The target is the N-terminal domain-containing protein of the DNA polymerase III delta subunit from an unclassified member of the Microgenomates group; the chain used here may be only one domain of it. In bacteria, the delta subunit belongs to the clamp loader, which places the sliding clamp on DNA.

Target sequence: MTNFLFHGEDQVGSRQFLIEQLDLARKSSQEIRSLDGSKLTARDLESTLATTNLFASETIVIENLFSRLKSKDKESCLKLIYAYSGPKQLCLWEPKEIAKTPLAKLNSSWKITLAKLPTQLFTFLDSLYPGNLSRALTLFHQLLSSFLCSRAS

The site is mostly helical and strongly hydrophobic. Target residues L121, F122, F124, L125, L133, A136, L137, F140, L143, L144, F147 and L148 supply most of its surface, with V12 beside them. Polar and charged groups sit at the margins: D10, Q11, D126 and R151. A loop running from L128 through Y129, P130 and G131 to N132 closes one side. The binder is a 69-residue minibinder with three helices.

Starting design: DEDEEDEELLELAKSMPFNESVEEFLEYLIENVGILLEEEEEDEEVSARLARVGRILERLLRYFRENNQ

Folding the sequences together gives this model.
């Protein structure tokens, strides 16, 4: 069973990765259950992970867990995630890039996908003013090529 | 002057190749700027810059669609 974590500053890209994974789960007749990781207690998470669904396999989506404010609940939830070896598929989504140290504690069942904003994004956006057409077009093509390449992988 | 900006944006839209990838890319940019705007709501200078960029991108997408109908 592969568990997934999608993170990074390109929220459109990371959200699309999550949606694609959830579409695969639905095609396999899995039930999708979503949890708000920013408000999640360890008790609720433990209960969710332990509950058996006799009629369908489950995919559990947890958003904002690593990126939530530091708390005892956050620490306890992360301990459950790090130790998790159950039959349910977990999909974590984070609205920002998570540091490598907390991610390194995830076991080998996790596939971690980083969605980076294109490095030239703000350069292009700043180029959109009168009299700058040639440069804006050049930057647009560079940015478009990067966008198309990232989607092909 | 908004009229001059619109003329430049129209010329930029005409210079873009007509295909679904360009439209999808422009929509991607608009959505990302919107997310960034929500995240930087408390910084007035950053918010104003992002809002302006968002409006420019929306007009660019509109011109692109109109030019390639």
């Amino acid at each position: 069973m592969t568990n997934f974590l999608f993170h990074g500053e390109d929220q459109v890209g990371s959200r699309q990765f999550l949606i694609e994974q959830l579409d695969l789960a639905r095609k396999s007749s899995q039930e999708i259950r979503s949890l708000d990781g920013s408000k999640l207690t360890a008790r609720d998470l433990e209960s969710t992970l332990a509950t058996t669904n006799l009629f369908a396999s489950e995919t559990i989506v947890i958003e904002n867990l690593f990126s939530r404010l530091k708390s005892k609940d956050k620490e306890s939830c992360l301990k459950l995630i790090y130790a998790y070896s159950g039959p349910k598929q977990l999909c974590l989504w984070e609205p920002k890039e998570i540091a490598k140290t907390p991610l390194a504690k995830l076991n080998s069942s996790w596939k971690i996908t980083l969605a980076k904003l294109p490095t030239q994004l703000f350069t292009f956006l700043d180029s959109l003013y009168p009299g700058n057409l040639s440069r804006a077009l050049t930057l647009f093509h560079q940015l478009l090529s990067s966008f198309l390449c990232s989607r092909a992988s | 002057d908004e009229d001059e900006e619109d003329e430049e944006l129209l010329e930029l839209a005409k210079s873009m190749p007509f295909n679904e990838s360009v439209e999808e890319f422009l929509e991607y940019l608009i959505e990302n700027v919107g997310i960034l705007l929500e995240e930087e709501e408390e910084d007035e200078e950053v918010s104003a810059r992002l809002a302006r960029v968002g409006r420019i991108l929306e007009r660019l997408l509109r011109y692109f669609r109109e030019n390639n109908q």

In this design, binder helix 1 places L12 and S15 against the target's L133 and L137, while the side chain of E8 hydrogen-bonds to the backbone of G131. The loop after it sets M16 on F140 and P17 on H141. Helix 2 carries the largest contact, F25 against F140, L143, L144 and F147, and also Y28, which hydrogen-bonds to D10. Helix 3 adds V53, I56 and L57 along L125 and L128. Every structure and every verdict on binding below comes from computation; no binding has been measured.

The first variant combines S15W, M16F and L57W. Its binding is predicted to trail that of the incumbent, the starting design, by a wide margin. In the incumbent, S15 rests on L137, M16 on F140 and L57 on L128. The variant yields no reliable placement on the target, so no new contacts can be read. All three side chains grow, and crowding is a plausible cause, but the changes cannot be separated. The incumbent stays.

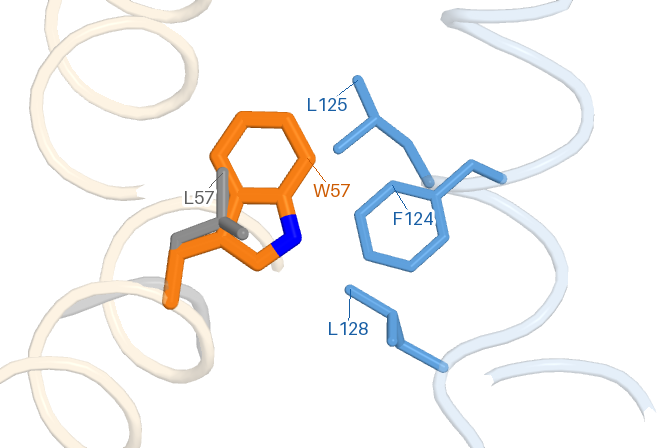
Close-up of L57W laid onto the earlier design's pose, with the old side chain in gray, the new one in orange and target residues F124, L125 and L128 in blue. Here and below, any dashes link polar atoms that lie close in one sampled model; the description keeps to bonds found in a majority of the models.

The next variant carries E5M, S15W and I56M. For this one, binding to the target probably deteriorates, and by a large amount. E5 only grazes P130 in the incumbent, S15 lies on L137, and I56 in helix 3 covers L128. Again the predicted complex is too uncertain to show what replaces them. The bulk of tryptophan at position 15 may contribute, though the result does not isolate it. The incumbent is unchanged.

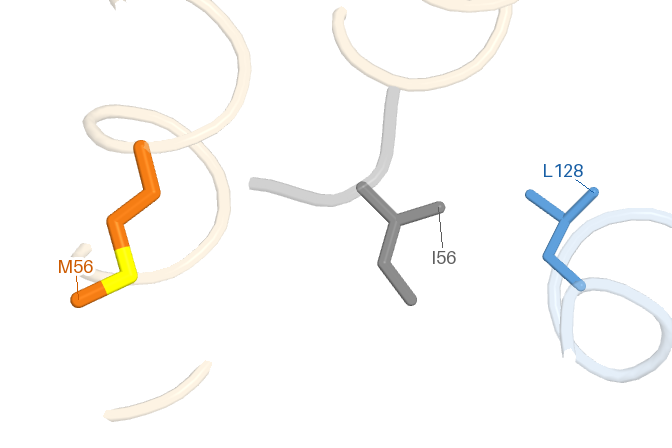
Close-up of I56M laid onto the earlier design's pose, with target residue L128.

L36Q is a single change in helix 2. Its predicted effect on binding is neutral. L36 sits against the target's F122, and Q36 keeps that contact. Glutamine is polar but similar in length to leucine, which may be why the swap is tolerated here. The incumbent is retained.

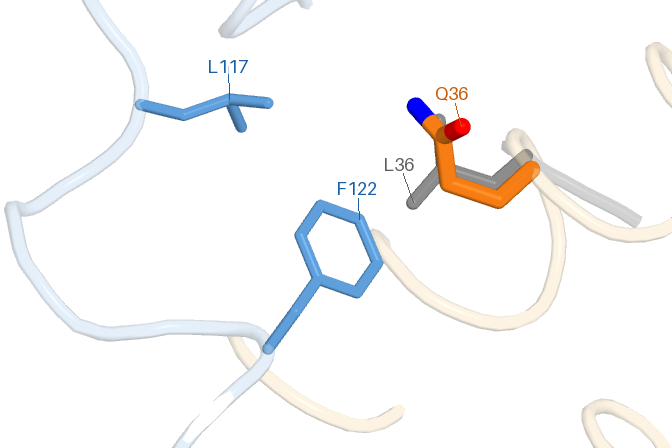
Close-up of L36Q, with target residues L117 and F122.

E39K, further along helix 2, is also tested alone. The predicted change in binding is none. E39 hydrogen-bonds to the target's Q11; K39 instead forms a salt bridge with the target's E9. One polar contact probably compensates for the other. The incumbent does not move.

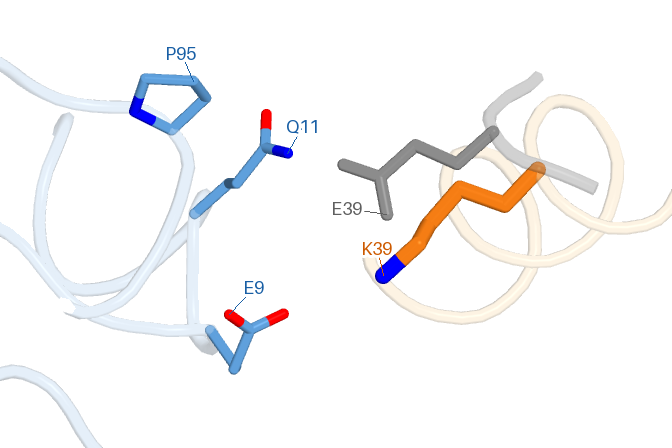
Close-up of E39K, with target residues E9, Q11 and P95.

Another variant joins M16V, P17A and E24Q. It seems, by prediction, to bind the target less strongly than the incumbent. M16 and P17 lie in the loop after helix 1, touching F140 and H141, and E24 in helix 2 makes a salt bridge with R151. No trustworthy pose emerges for the variant. M16V and P17A trim nonpolar surface and E24Q removes the charge that pairs with R151, so any of them could account for the loss. The incumbent holds.

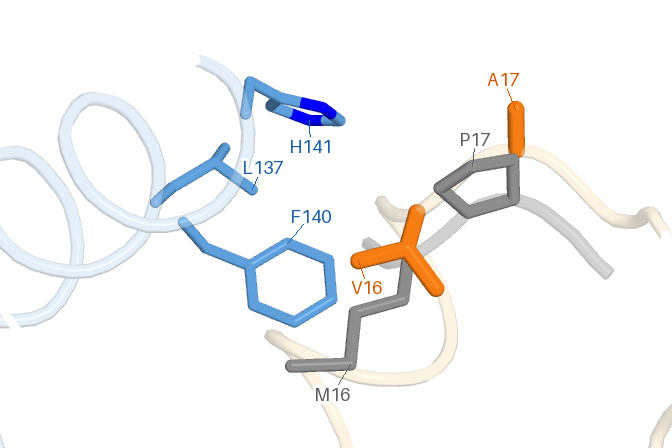
Close-up of M16V and P17A, with target residues L137, F140 and H141.

F25K replaces one residue in helix 2. Binding by this variant is predicted to fall far behind that of the incumbent. F25 is buried among F140, L143, L144 and F147, and the variant gives no dependable pose to compare. Here a single change carries the whole effect: a charged lysine is likely a poor match for four hydrophobic target side chains. The incumbent remains.

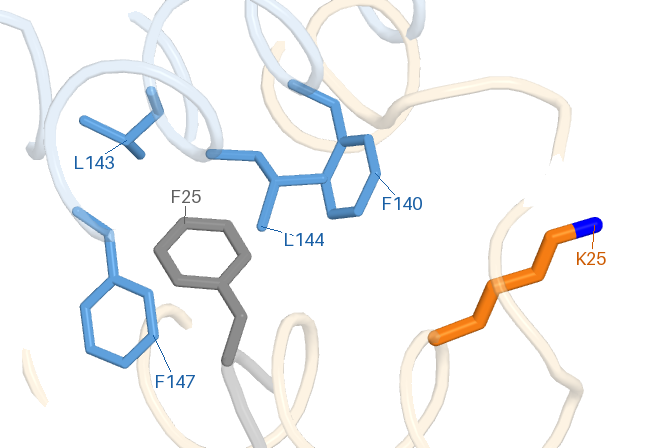
Close-up of F25K laid onto the earlier design's pose, with target residues F140, L143, L144 and F147.

N32T alters one residue in the middle of helix 2. For this variant, binding to the target probably improves, and by a large amount. N32 rests on V12; T32 makes only light contacts, but spreads them over V12, L117 and L121. Elsewhere, binder L26 gains F140 and S15 loses its firm contact with L137. Threonine's methyl group may suit these nonpolar neighbors better than asparagine's amide, yet such modest contact changes do not fully explain so large a predicted gain. N32T is carried forward as the new incumbent.

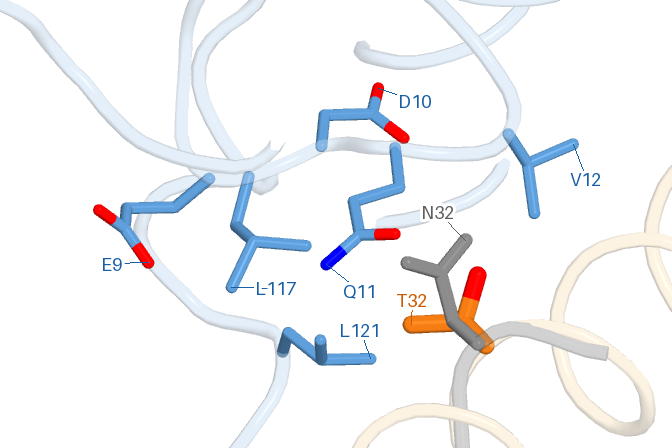
Close-up of N32T, with target residues E9, D10, Q11, V12, L117 and L121.

S15A, F25L and V53I are then made together on that design. Their combined effect on binding is predicted to be favorable. A15 settles on L137, which S15 had been only grazing. L25 keeps all four of the contacts F25 made, I53 keeps V53's contact with L125, and binder L29 gains L143. Each change leaves a nonpolar side chain facing a nonpolar surface, a likely reason for the gain, though none can be credited individually. All three join N32T in the incumbent.

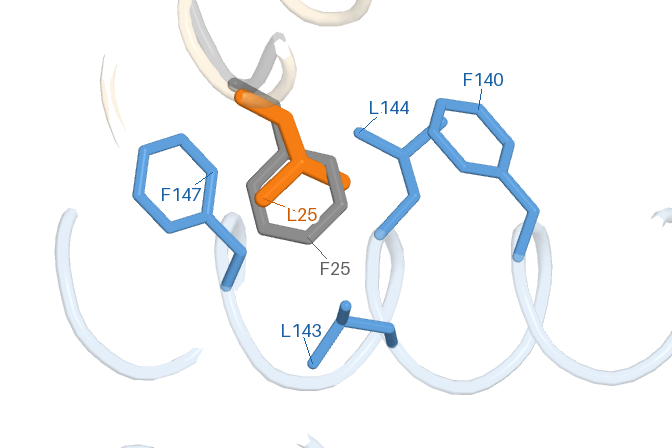
Close-up of F25L, with target residues F140, L143, L144 and F147.

The following variant has L25Y, E39R and R52K. The predicted change in binding is a decrease, and a large one. Y25 still touches F140, L143, L144 and F147, but binder L29 loses L143. R39 trades the hydrogen bond to Q11 for a salt bridge with E9, much as K39 did without cost in the starting design. In helix 3, the side chain of R52 hydrogen-bonds to the backbone of L128, and K52 makes no lasting contact. The tyrosine's polar hydroxyl in a greasy pocket and the lost hydrogen bond are both suspects. The incumbent stands.

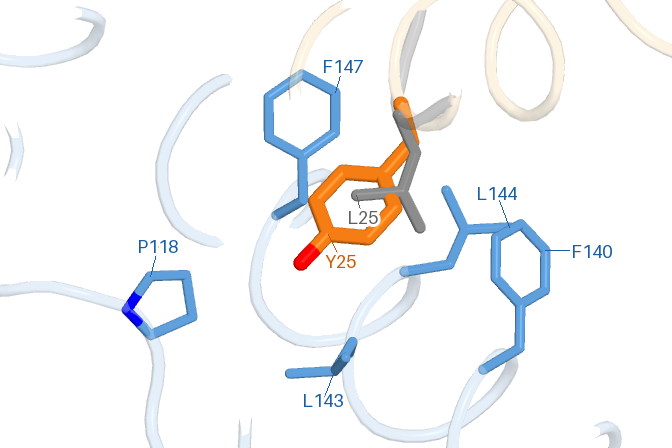
Close-up of L25Y, with target residues P118, F140, L143, L144 and F147.

L50R is a lone change in helix 3. This variant seems, by prediction, to bind the target about as strongly as the incumbent. Neither L50 nor R50 has a lasting contact with the target, so the position probably lies outside the interface and has little direct say in binding. The incumbent is kept.

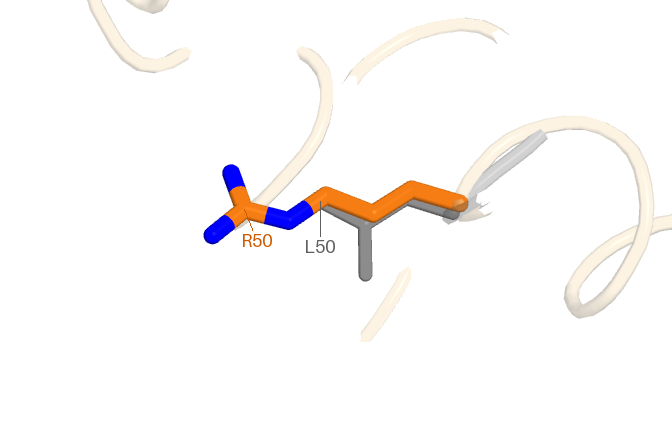
Close-up of L50R, with no target residue near enough to be drawn.

A15V, V22I and L25W come next as a set. Binding by this variant is predicted to trail that of the incumbent by a wide margin. In the incumbent, A15 lies on L137, V22 on F140, and L25 among F140, L143, L144 and F147. The variant has no reliable pose. All three side chains become larger, so overfilling a close-fitting surface is a reasonable inference, but the set does not show which one matters. The incumbent persists.

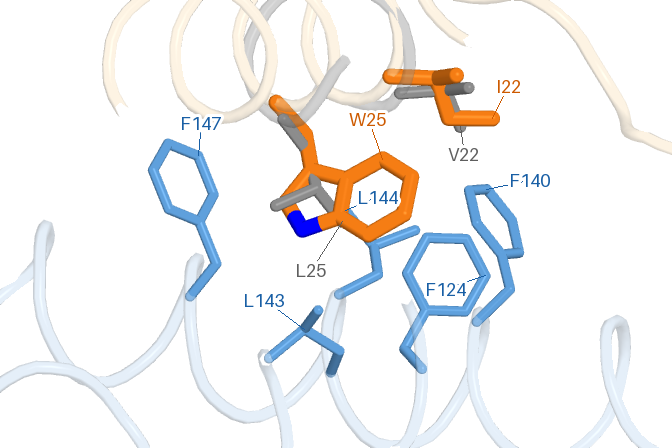
Close-up of L25W and V22I, with target residues F124, F140, L143, L144 and F147.

E8F, N19S and V22A are combined in another variant. Binding to the target probably improves. E8 touches P130 and L133, and its side chain hydrogen-bonds to the backbone of G131. F8 gives up that bond but covers L128, Y129, P130, N132 and L133. A22 keeps V22's contact with F140, while position 19 touches nothing before or after. Elsewhere, E4 gains P130, L12 gains A136 and P17 gains F140; V33 loses its firm contact with L125, and L57 loses L128. The broad nonpolar face of phenylalanine is the likeliest contributor, though the three changes are not tested apart. All are carried forward in the new incumbent.

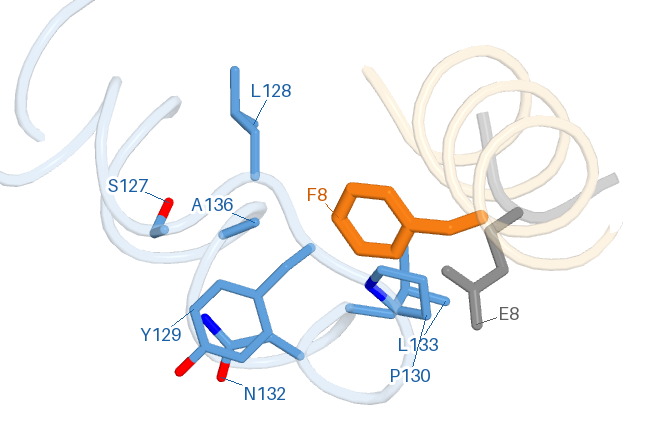
Close-up of E8F, with target residues S127, L128, Y129, P130, N132, L133 and A136.

V33Y is a single change in helix 2. Its effect on binding is predicted to be detrimental. V33 lightly touches L125, whereas Y33 has no steady contact with the target, even though binder L29 picks up L121. The larger, more polar tyrosine probably fits poorly at this edge. The incumbent is retained.

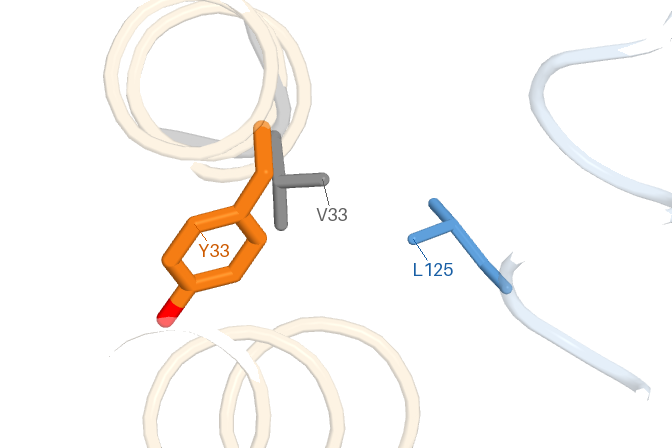
Close-up of V33Y, with target residue L125.

I53L exchanges one branched nonpolar side chain for another in helix 3. The predicted change in binding is none. I53 and L53 both lie against L125, and their equal size and similar greasiness likely make them interchangeable. The incumbent stays in place.

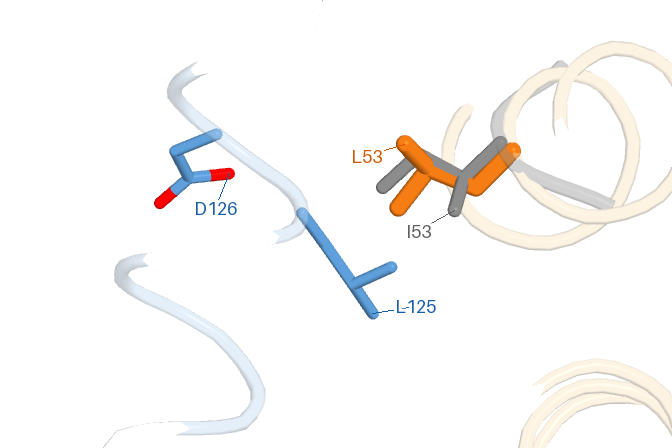
Close-up of I53L, with target residues L125 and D126.

E4D shortens an acidic side chain near the start of helix 1. This variant seems, by prediction, to bind about as strongly as the incumbent. D4 keeps E4's contact with P130 and the same negative charge, which probably explains the small consequence. The incumbent is unaltered.

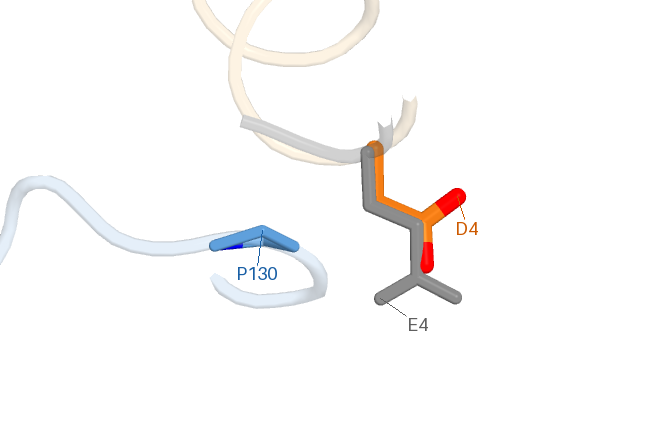
Close-up of E4D, with target residue P130.

E31Q removes a negative charge from helix 2. Binding by this variant is predicted to resemble that of the incumbent. E31 rests on V12, and Q31 touches it more lightly. V12 offers no charge to pair with, so losing the carboxylate likely costs little. The incumbent does not change.

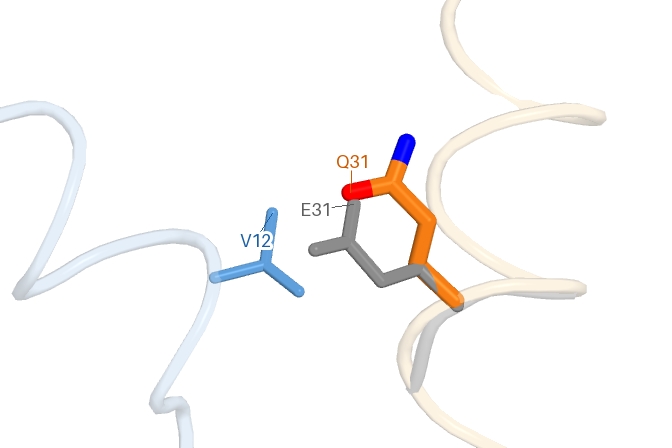
Close-up of E31Q, with target residue V12.

A15N, S21A and E31H are made together. For this variant, binding to the target probably deteriorates. Yet the listed contacts survive: N15 on L137, A21 on L148 and H31 on V12. They therefore do not explain the loss. Placing a polar asparagine against L137 is one possible cause, but the changes are not separated. The incumbent remains as it was.

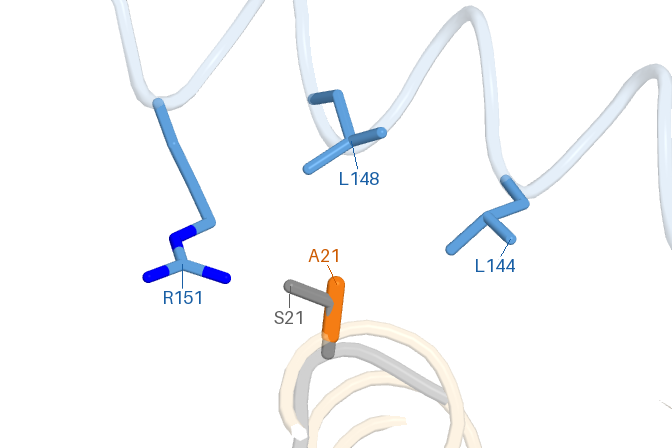
Close-up of S21A, with target residues L144, L148 and R151.

The best design overall is thus the starting design with E8F, S15A, N19S, V22A, F25L, N32T and V53I. It is predicted to bind far better than the starting design.

Final design: DEDEEDEFLLELAKAMPFSESAEELLEYLIETVGILLEEEEEDEEVSARLARIGRILERLLRYFRENNQ

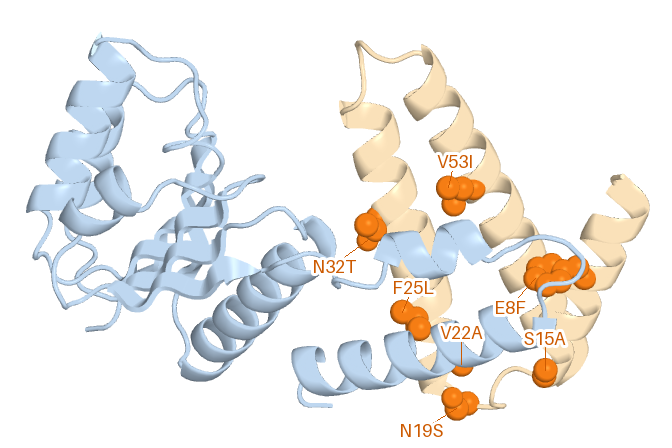
The whole final complex, with the target in pale blue, the binder in pale orange and the side chains that differ from the start as orange spheres.

What this target wants, as far as the predictions favor anything, is a nonpolar binder surface fitted closely to its helices. Position 25 is the center, facing F140, L143, L144 and F147. Phenylalanine and leucine both appear in favored designs there; lysine alone is predicted to be very damaging, and tyrosine and tryptophan appear only in poor combinations. Position 15, against L137, seems to want something small: alanine is in the best design, while tryptophan, valine and asparagine all occur in variants that fare worse, always alongside other changes.

Around that center, L12 covers L133, A136 and L137, and M16 and P17 reach F140 and H141. Trimming those two loop residues is a doubtful idea, though it was tried only together with E24Q. At position 8, a broad aromatic side chain over the L128 to L133 stretch looks preferable to an acid, with the caution that E8F arrived with two partners. Position 32 favors threonine over asparagine in a direct test, for reasons the contacts only partly reveal. Position 33 favors valine over tyrosine, and position 53 accepts either isoleucine or leucine against L125.

The margins are more forgiving. Position 39 can address Q11 with glutamate or E9 with lysine, position 36 accepts glutamine as well as leucine, position 4 accepts either acid, and position 31 does not need its charge. In the final model Y28 still hydrogen-bonds to D10 and R49 pairs with D126, polar contacts worth keeping although neither was tested. The predictions advise most clearly against a charge in the central hydrophobic pocket, and more tentatively against adding bulk where helix 1 and helix 2 already fit closely.